Side-chain requirements of a nanobody modelled against a Dokdonella DUF6916 protein

The site on this DUF6916 domain-containing protein from Dokdonella poses a problem of mixed chemistry. It consists mostly of strands, where acidic and basic side chains lie among nonpolar ones, and a binder has to cover the nonpolar surface while compensating the polar groups it takes out of water. All structures and outcomes here are computed rather than measured, and each change in binding reflects how a predictive model rates that variant's interface.

Target sequence: MTASMRHEDFAALAGRPCRLIAQPEDGGGERAGVLSDVEERRERQGYEQFALLFRADGAPQQGLYDVVFDGEPVRQIFLVPIGIEGGQVVYEACFNRAIGAA

Starting nanobody (VHH): EVQLVESGGGVVQPGGSLRLSCAASGFTVRFRLLYWYRQAAGIERELIASIDGFGRTKYADSVKGRFTISRDNSENTMYLQMNSLRAEDTGLYYCVKGFYSGPGPSDALDVWGQGTLVTVSS

Backbone model:
């Protein structure tokens, strides 16, 4: 069963620590992080849209990550570094998912 | 709900100054790619300033040196400081959020504010 990536799944996880595990083809490595912000959900043309911000240790590294929260299924999420604050990288994940696709 | 609400527009004499505000809700302005656009009567909307997640700013030649884009993460607000205003700066000013904020597919414009009117006249 594929892990759900709907807005409500992430809204419940806001502020929680996580592990971000980069795929080997993107350079690999694991870093401690937190889901720091969950953008409010929007609906456009039958699509659910929102973004997430993660803060994480380590060097900026764009790519696909296994994102692991305690008690949650592992989710693969594409993360893009968009800033650095206090020695931590801020990553963005953008979602544009069909709602109720037939 | 993701929203942008502009304020601070008004009537000002040439050479004057105004500071526009763009209050954001439903997302944090921290590290986001944000824009100011303006539209004068009978003209297409013009991109005049942008700020990215690394704090890098860009300006249209027409406003460079006179306008400054900034943001205040604690107030979740973007600003446009407009100095040395000219009659040709008259128009409706919009704040805009990009869909993406990092390097990659860029420039899909996501959310627009309602606009705030700036009139520069004696």
């Amino acid at each position: 069963m594929t892990a759900s990536m709907r807005h409500e799944d992430f809204a419940a996880l806001a502020g929680r620590p996580c592990r971000l595990i980069a795929q080997p083809e993107d350079g690999g490595g694991e870093r401690a992080g937190v889901l720091s912000d969950v953008e409010e959900r929007r609906e456009r043309q039958g699509y659910e849209q929102f973004a997430l911000l993660f803060r994480a240790d380590g060097a900026p590294q764009q790519g696909l990550y296994d994102v692991v929260f305690d008690g949650e299924p592992v989710r693969q999420i594409f993360l893009v570094p968009i800033g650095i604050e206090g020695g931590q990288v801020v990553y963005e994940a953008c979602f544009n998912r069909a709602i109720g696709a037939a | 709900e993701v929203q942008l609400v502009e304020s601070g527009g008004g009537v000002v004499q040439p050479g004057g100054s105004l500071r526009l505000s763009c209050a954001a809700s439903g997302f944090t302005v921290r590290f986001r790619l944000l824009y100011w656009y303006r539209q004068a009567a009978g003209i297409e909307r013009e991109l005049i300033a942008s700020i990215d997640g690394f704090g890098r700013t860009k300006y249209a030649d027409s406003v460079k040196g006179r306008f400054t884009i900034s943001r205040d993460n604690s107030e979740n607000t973007m600003y446009l400081q407009m100095n040395s205003l000219r009659a040709e700066d008259t128009g409706l000013y919009y704040c805009v959020k990009g869909f993406y904020s990092g390097p990659g597919p860029s420039d899909a414009l996501d959310v627009w504010g309602q606009g705030t009117l700036v009139t520069v006249s004696s």

Residues are numbered sequentially along each chain, not by an antibody scheme. All mutations are in the binder, and each trial is compared with the current lead, the best design up to that point.

Trial 1 combines R30Y in CDR1 with L109F in CDR3. The starting design cannot be placed reliably on the target, so neither old residue has defined contacts. The pair is predicted to boost binding greatly and becomes the current lead. Phe109 rests against target Gln49, Cys94 and Asn96, and its backbone hydrogen-bonds to target Arg42, while Tyr30 only grazes target Glu85. The broad ring at 109 probably helps seat CDR3, although this trial does not separate the two mutations.

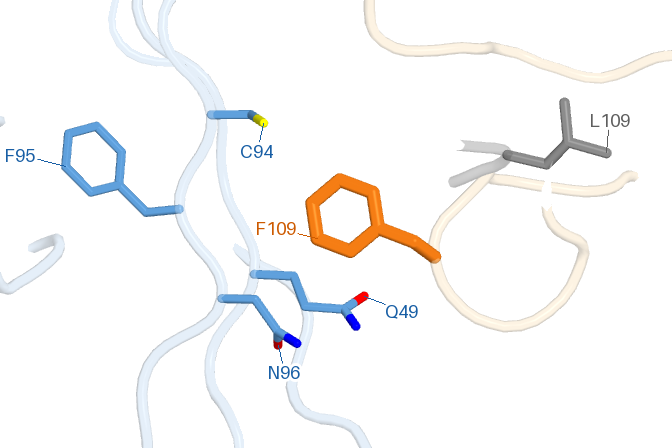
L109F with the old binder laid onto the new pose, showing the old side chain in gray, the new one in orange, and target Gln49, Cys94, Phe95 and Asn96 in blue. Dashes in these pictures mark polar contacts in a single prediction; some don't hold up in repeat predictions, and the text doesn't count them.

Trial 2 makes A108D in CDR3, where alanine has marginal contact with target Arg44. The modelled interaction gets stronger, and the mutation is carried forward. Asp108 forms a backbone hydrogen bond to target Gln49. Its negative charge may also suit the nearby arginine, though no salt bridge appears.

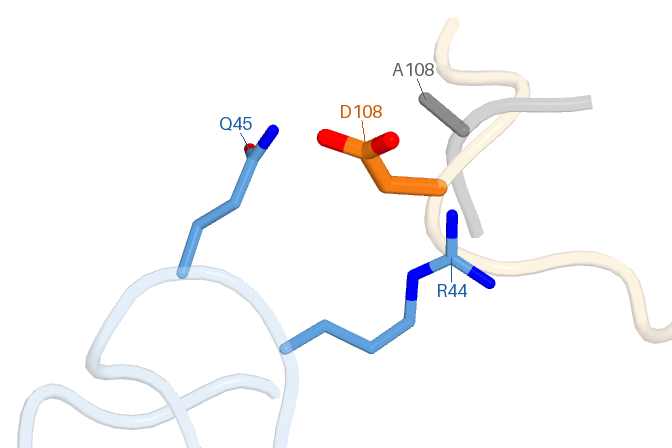
A108D beside target Arg44 and Gln45.

Trial 3 pairs F27R in CDR1 with K97Y in CDR3. Both old residues meet target Glu39, Phe27 through packing and Lys97 through a salt bridge. The calculation strongly disfavors the variant, which has no dependable binding position. Removing both partners of Glu39 is a plausible cause, and the new arginine apparently cannot compensate.

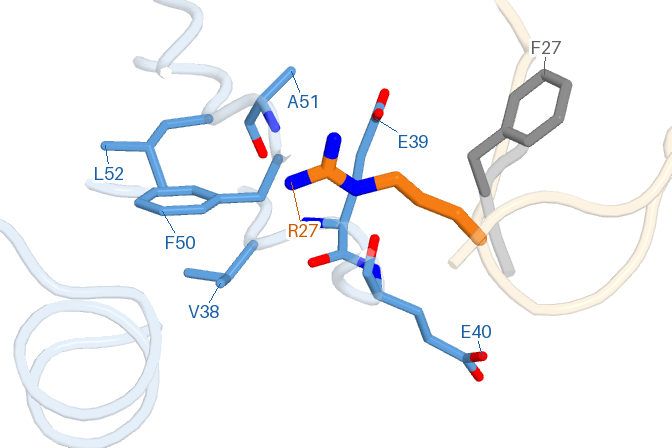
F27R overlaid on the earlier design's pose, near target Val38, Glu39 and Glu40.

Trial 4 introduces G53E in CDR2, at a glycine that lightly brushes target Ile82 and Gly83. The result is a large predicted loss. Glu53 lies against Ile82, but binder Arg32, Phe54 and Tyr100 lose their packing with target Leu53, Ile82 and Val80, respectively. A charged side chain in this close, nonpolar spot seems to displace its neighbors.

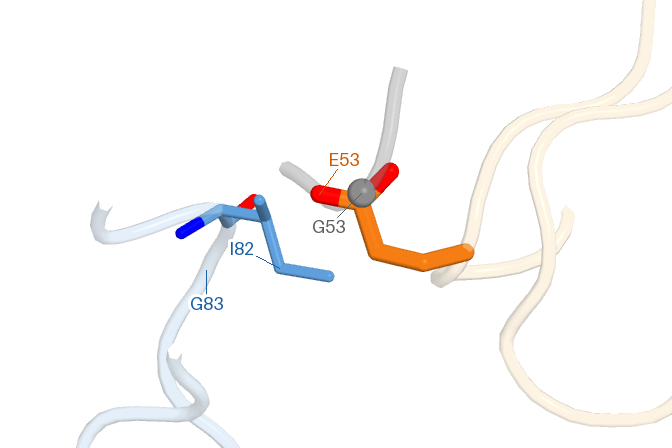
G53E next to target Ile82 and Gly83.

Trial 5 tests V111D in CDR3, where valine leans on target Arg42. The mutation is predicted to diminish binding sharply. Asp111 forms a salt bridge with Arg42, and binder Asp110 gains a backbone hydrogen bond to target Arg44. However, binder Glu1, Gly26 and Phe27 lose their respective contacts with target Arg42, Glu40 and Glu39. The new charge pair appears to cost more in surrounding fit than it returns.

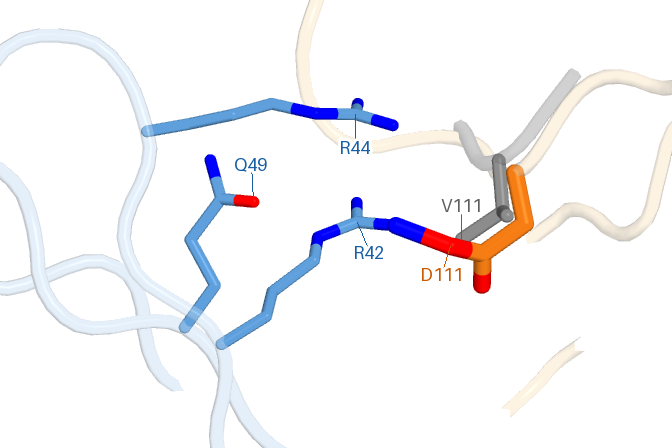
V111D with target Arg42, Arg44 and Gln49.

Trial 6 places G26F in CDR1, where glycine shares a backbone-to-backbone hydrogen bond with target Glu40. The modelled interaction gets weaker. Phe26 finds no lasting contact, and binder Glu1, Phe27 and Arg32 lose packing, although the backbone of binder Asp108 gains a hydrogen bond to target Arg44. Glycine may allow a loop shape that phenylalanine cannot easily adopt.

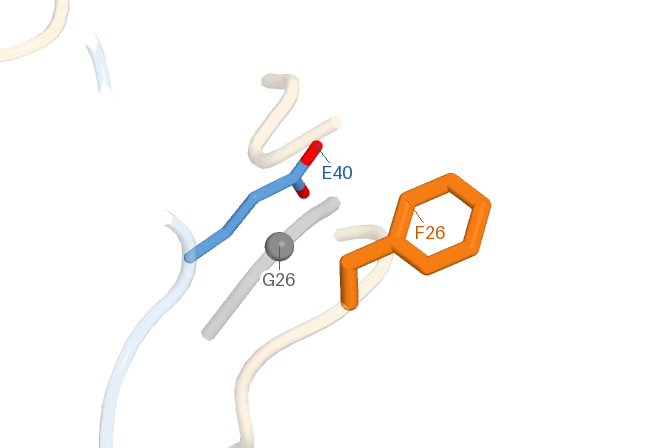
G26F alongside target Glu40.

Trial 7 changes adjacent CDR1 residues with F31L and R32L. Phe31 covers target Ile82 through Glu85 as well as Val90, while Arg32 forms salt bridges with target Asp37 and Glu39 and lies against Leu53. A large predicted loss follows, and the binder can no longer be positioned with confidence. Leucines offer neither the ring's breadth nor the positive charge, and either absence could be responsible.

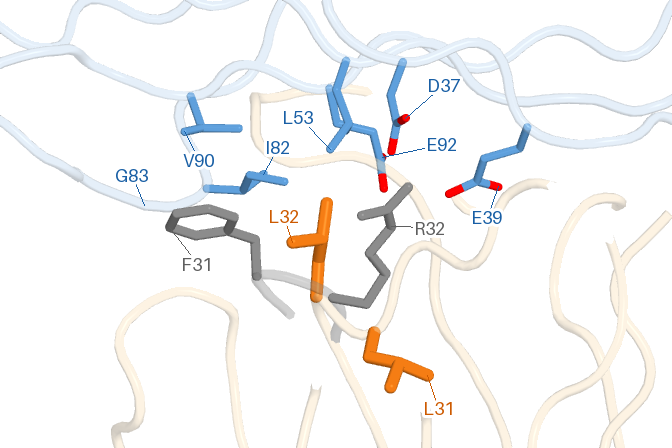
F31L and R32L overlaid on the earlier design's pose, among target Asp37, Glu39, Leu53, Ile82 and Val90.

Trial 8 joins R56N in CDR2 to D108G in CDR3. Arg56 has no persistent target contact, whereas the Asp108 backbone hydrogen-bonds to target Gln49. The calculation disfavors this pair. Asn56 is likewise unengaged, Gly108 only skims target Arg42 and Gln49, and binder Phe54 loses its packing with target Ile84. A more flexible CDR3 could explain the result, but an indirect effect from position 56 remains possible.

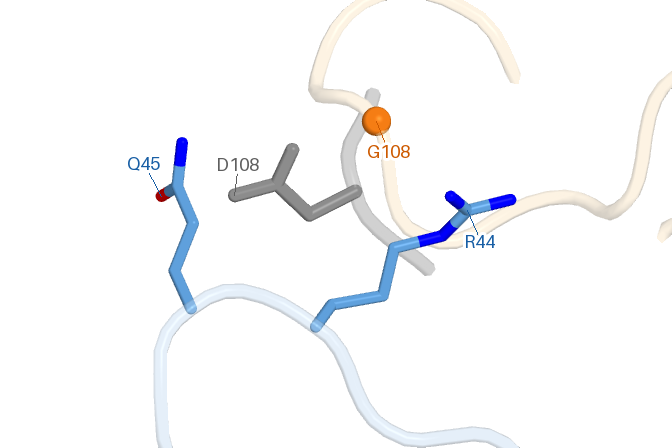
D108G near target Arg44 and Gln45.

Trial 9 makes F99E in CDR3, replacing a ring that sits against target Ala51, Glu92 and Cys94. The modelled interaction becomes much weaker, and no reliable arrangement of the complex emerges. The likely reason is that glutamate gives up aromatic packing while bringing a negative charge toward target Glu92.

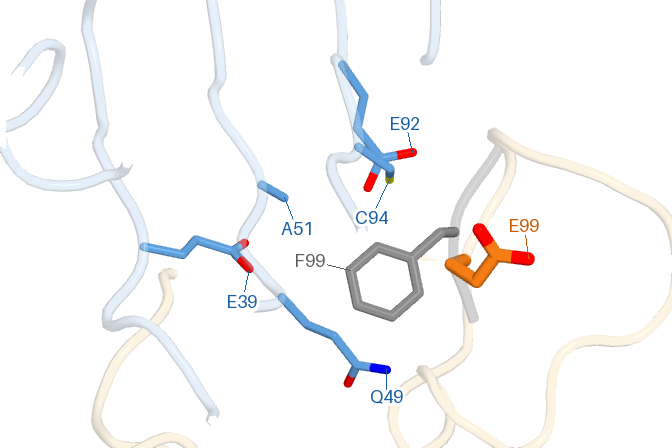
F99E with target Glu39, Gln49, Ala51, Glu92 and Cys94.

Trial 10 combines T28R in CDR1 with S101R in CDR3. Thr28 scarcely reaches target Asp37. Ser101 touches target Val80 and hydrogen-bonds to target Glu92 and the backbone of Cys94. Together the mutations are predicted to diminish binding greatly. Arg28 gains a salt bridge to Asp37 as binder Arg32 loses its own. Arg101 merely rests on Cys94, and binder Phe99 and Tyr100 stop packing against Glu92. Arginine is probably too bulky for the serine's compact hydrogen-bond network, though competition for Asp37 may also matter.

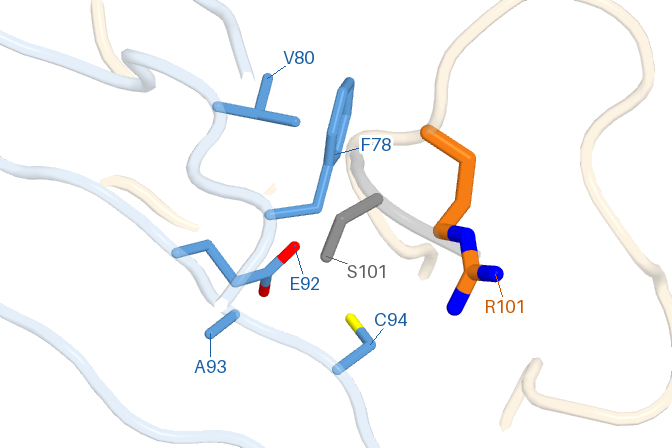
S101R among target Phe78, Val80, Glu92, Ala93 and Cys94.

Trial 11 tests G53M with D108E. Gly53 lies just within reach of target Ile82 and Gly83, and Asp108 has its backbone hydrogen bond to target Gln49. This variant is heavily disfavored by the calculation. Met53 contacts target Ile82, Gly83 and Val90, but binder Phe31 loses its packing with Ile82 and Gly83, as does binder Phe54 with Ile82. The Glu108 backbone bonds to target Arg44 instead of Gln49. Methionine may take space the two rings need, although its effect is not isolated.

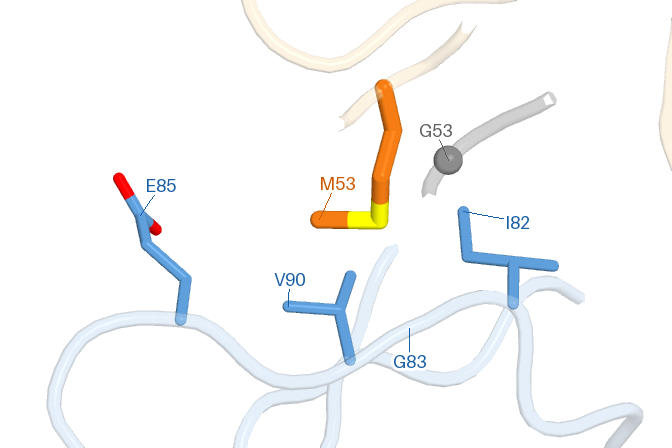
G53M beside target Ile82, Gly83, Glu85 and Val90.

Trial 12 pairs Y30R, which restores the starting CDR1 residue, with D110N in CDR3. Tyr30 and Asp110 make only glancing contact with target Glu85 and Arg42, respectively. The outcome is a predicted gain, and this variant becomes the current lead. Arg30 forms a salt bridge with Glu85, while Asn110 remains at the fringe of Arg42. The charge pair is a plausible explanation, but the gain belongs to the two mutations jointly.

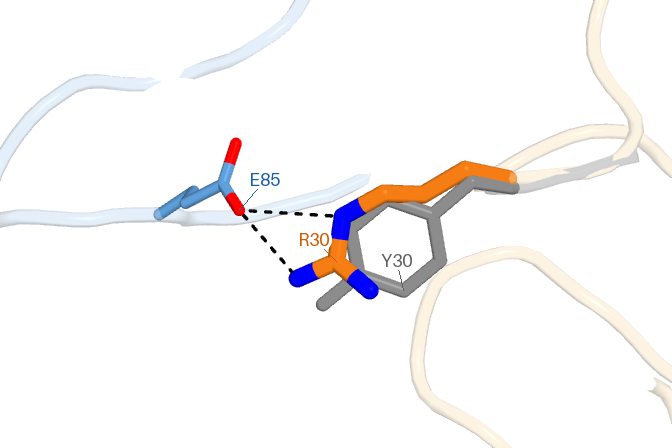
Y30R and target Glu85.

Trial 13 makes R32K in CDR1 and F54Y in CDR2. Arg32 pairs with target Asp37 and Glu39 and touches Leu53, while Phe54 spans target Ile82, Gly83 and Ile84. These mutations are predicted to diminish binding. Lys32 keeps Glu39 and Leu53 but loses the bridge to Asp37, and Tyr54 loses Ile84. Lysine's amine may span two acids less well than arginine's broad guanidinium group, and the tyrosine hydroxyl may shift the ring.

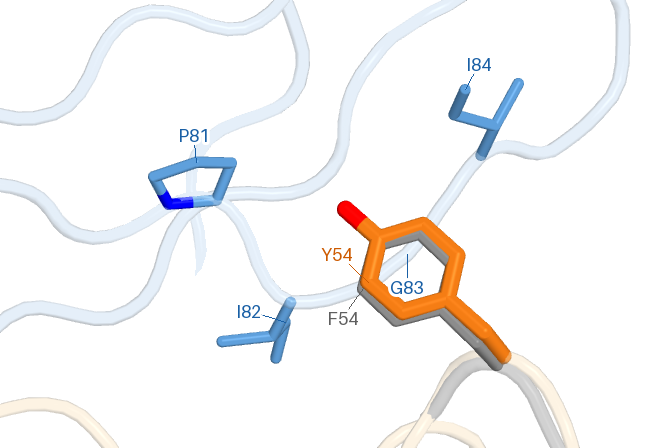
F54Y with target Pro81, Ile82, Gly83 and Ile84.

Trial 14 combines F31R and F109W. In the current lead, Phe31 contacts target Ile82, Gly83, Glu85 and Val90. Phe109 lies against target Gln49, Cys94 and Asn96, with its backbone bonded to Gln49. The modelled interaction gets far weaker. Trp109 retains the packing, while its backbone bond moves to target Arg42. Arg31 forms salt bridges with target Asp37 and Glu85, but leaves Ile82 and Gly83 and comes close to target Arg55. Binder Arg32 trades target Asp37 for Glu92. Lost nonpolar contact and like-charge repulsion at position 31 may outweigh the new bridges, though the larger ring at 109 could contribute.

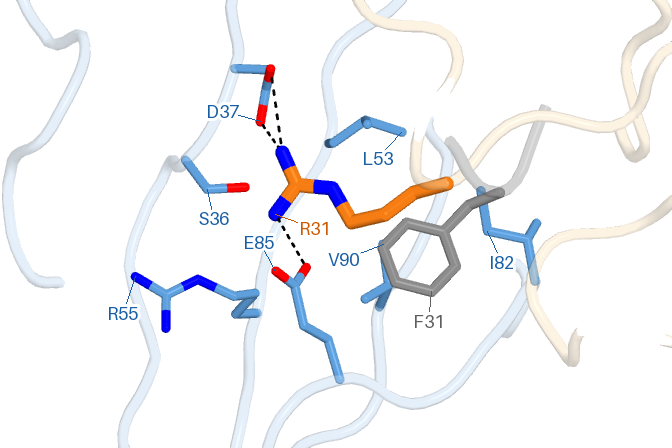
F31R among target Asp37, Leu53, Arg55, Ile82, Glu85 and Val90.

Trial 15 introduces G98R and F109L in CDR3. Gly98 has faint contact with target Glu92, and Phe109 engages target Gln49, Cys94 and Asn96. The predicted loss is large. Arg98 finds no stable partner on the target, and Leu109 keeps only Asn96. This agrees with trial 1 in suggesting a role for the ring, although both trials include a second mutation.

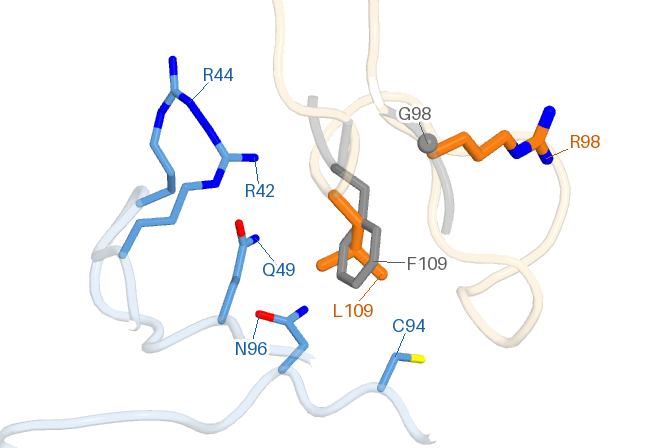
F109L and G98R with target Arg42, Arg44, Gln49, Cys94 and Asn96.

Trial 16 tests G53S at the CDR2 glycine that skirts target Ile82 and Gly83. The calculation strongly disfavors it. Ser53 hydrogen-bonds to the Ile82 backbone, but binder Phe54 loses its packing with that residue. Binder Arg32 also gives up target Asp37 and Leu53 and pairs with Glu92. Every variant at position 53 disrupts the contact between Phe54 and Ile82, suggesting that even a small side chain disturbs the local fit or loop shape.

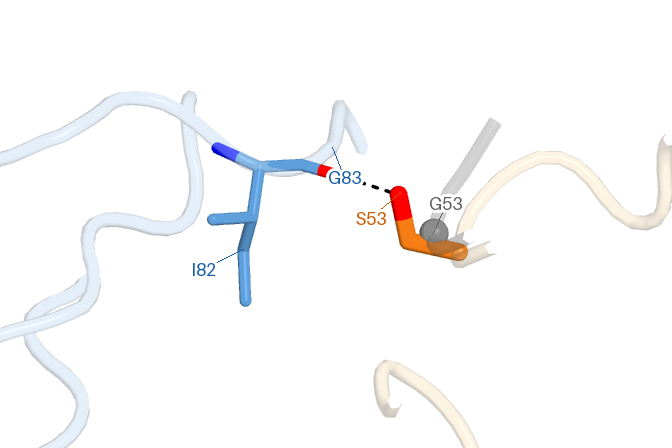
G53S next to target Ile82 and Gly83.

The best design overall is the one from trial 12. It differs from the start by A108D, L109F and D110N, with position 30 back to arginine. Its predicted gain over the start is large, and its modelled interface is moderately confident.

Final nanobody: EVQLVESGGGVVQPGGSLRLSCAASGFTVRFRLLYWYRQAAGIERELIASIDGFGRTKYADSVKGRFTISRDNSENTMYLQMNSLRAEDTGLYYCVKGFYSGPGPSDDFNVWGQGTLVTVSS

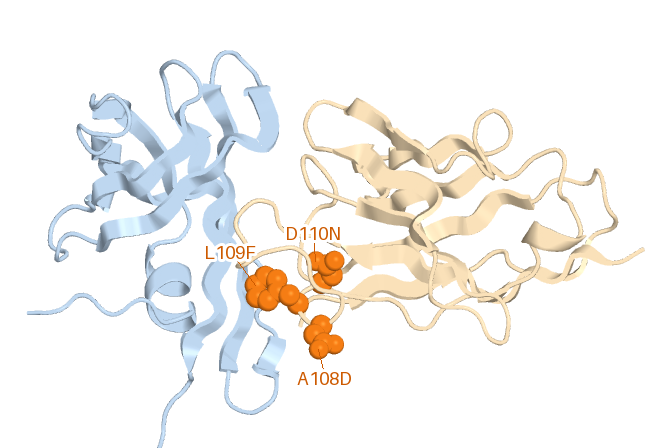
The whole final complex, with the target in pale blue, the binder in pale orange and the side chains that differ from the start as orange spheres.

Against this target, the predictions favor aromatic packing supported by well-placed positive charges. Binder Phe31, Phe54 and Tyr100 cover the target's nonpolar patch around Val80, Ile82 and Val90, while binder Phe99 and Phe109 cover the region of target Gln49 and Cys94. Basic binder residues meet the target's acids, with Arg30 at Glu85, Arg32 at Asp37 and Glu39, and Lys97 at Glu39 alongside binder Phe27. Elsewhere in the binder, the calculation prefers glycine at 26 and 53, a small hydrogen-bonding serine at 101, aspartate at 108 and a nonpolar valine at 111. Part of this fit comes from the main chain, since the backbones of binder Gly26, Asp108 and Phe109 bond to target Glu40, Arg44 and Gln49, respectively, in the final model.

The predictions argue against replacing the interface rings with charged or smaller residues, adding side chains at the close-fitting glycines, or enlarging binder Ser101. They also disfavor a new salt bridge or hydrogen bond that comes at the expense of the packing around it.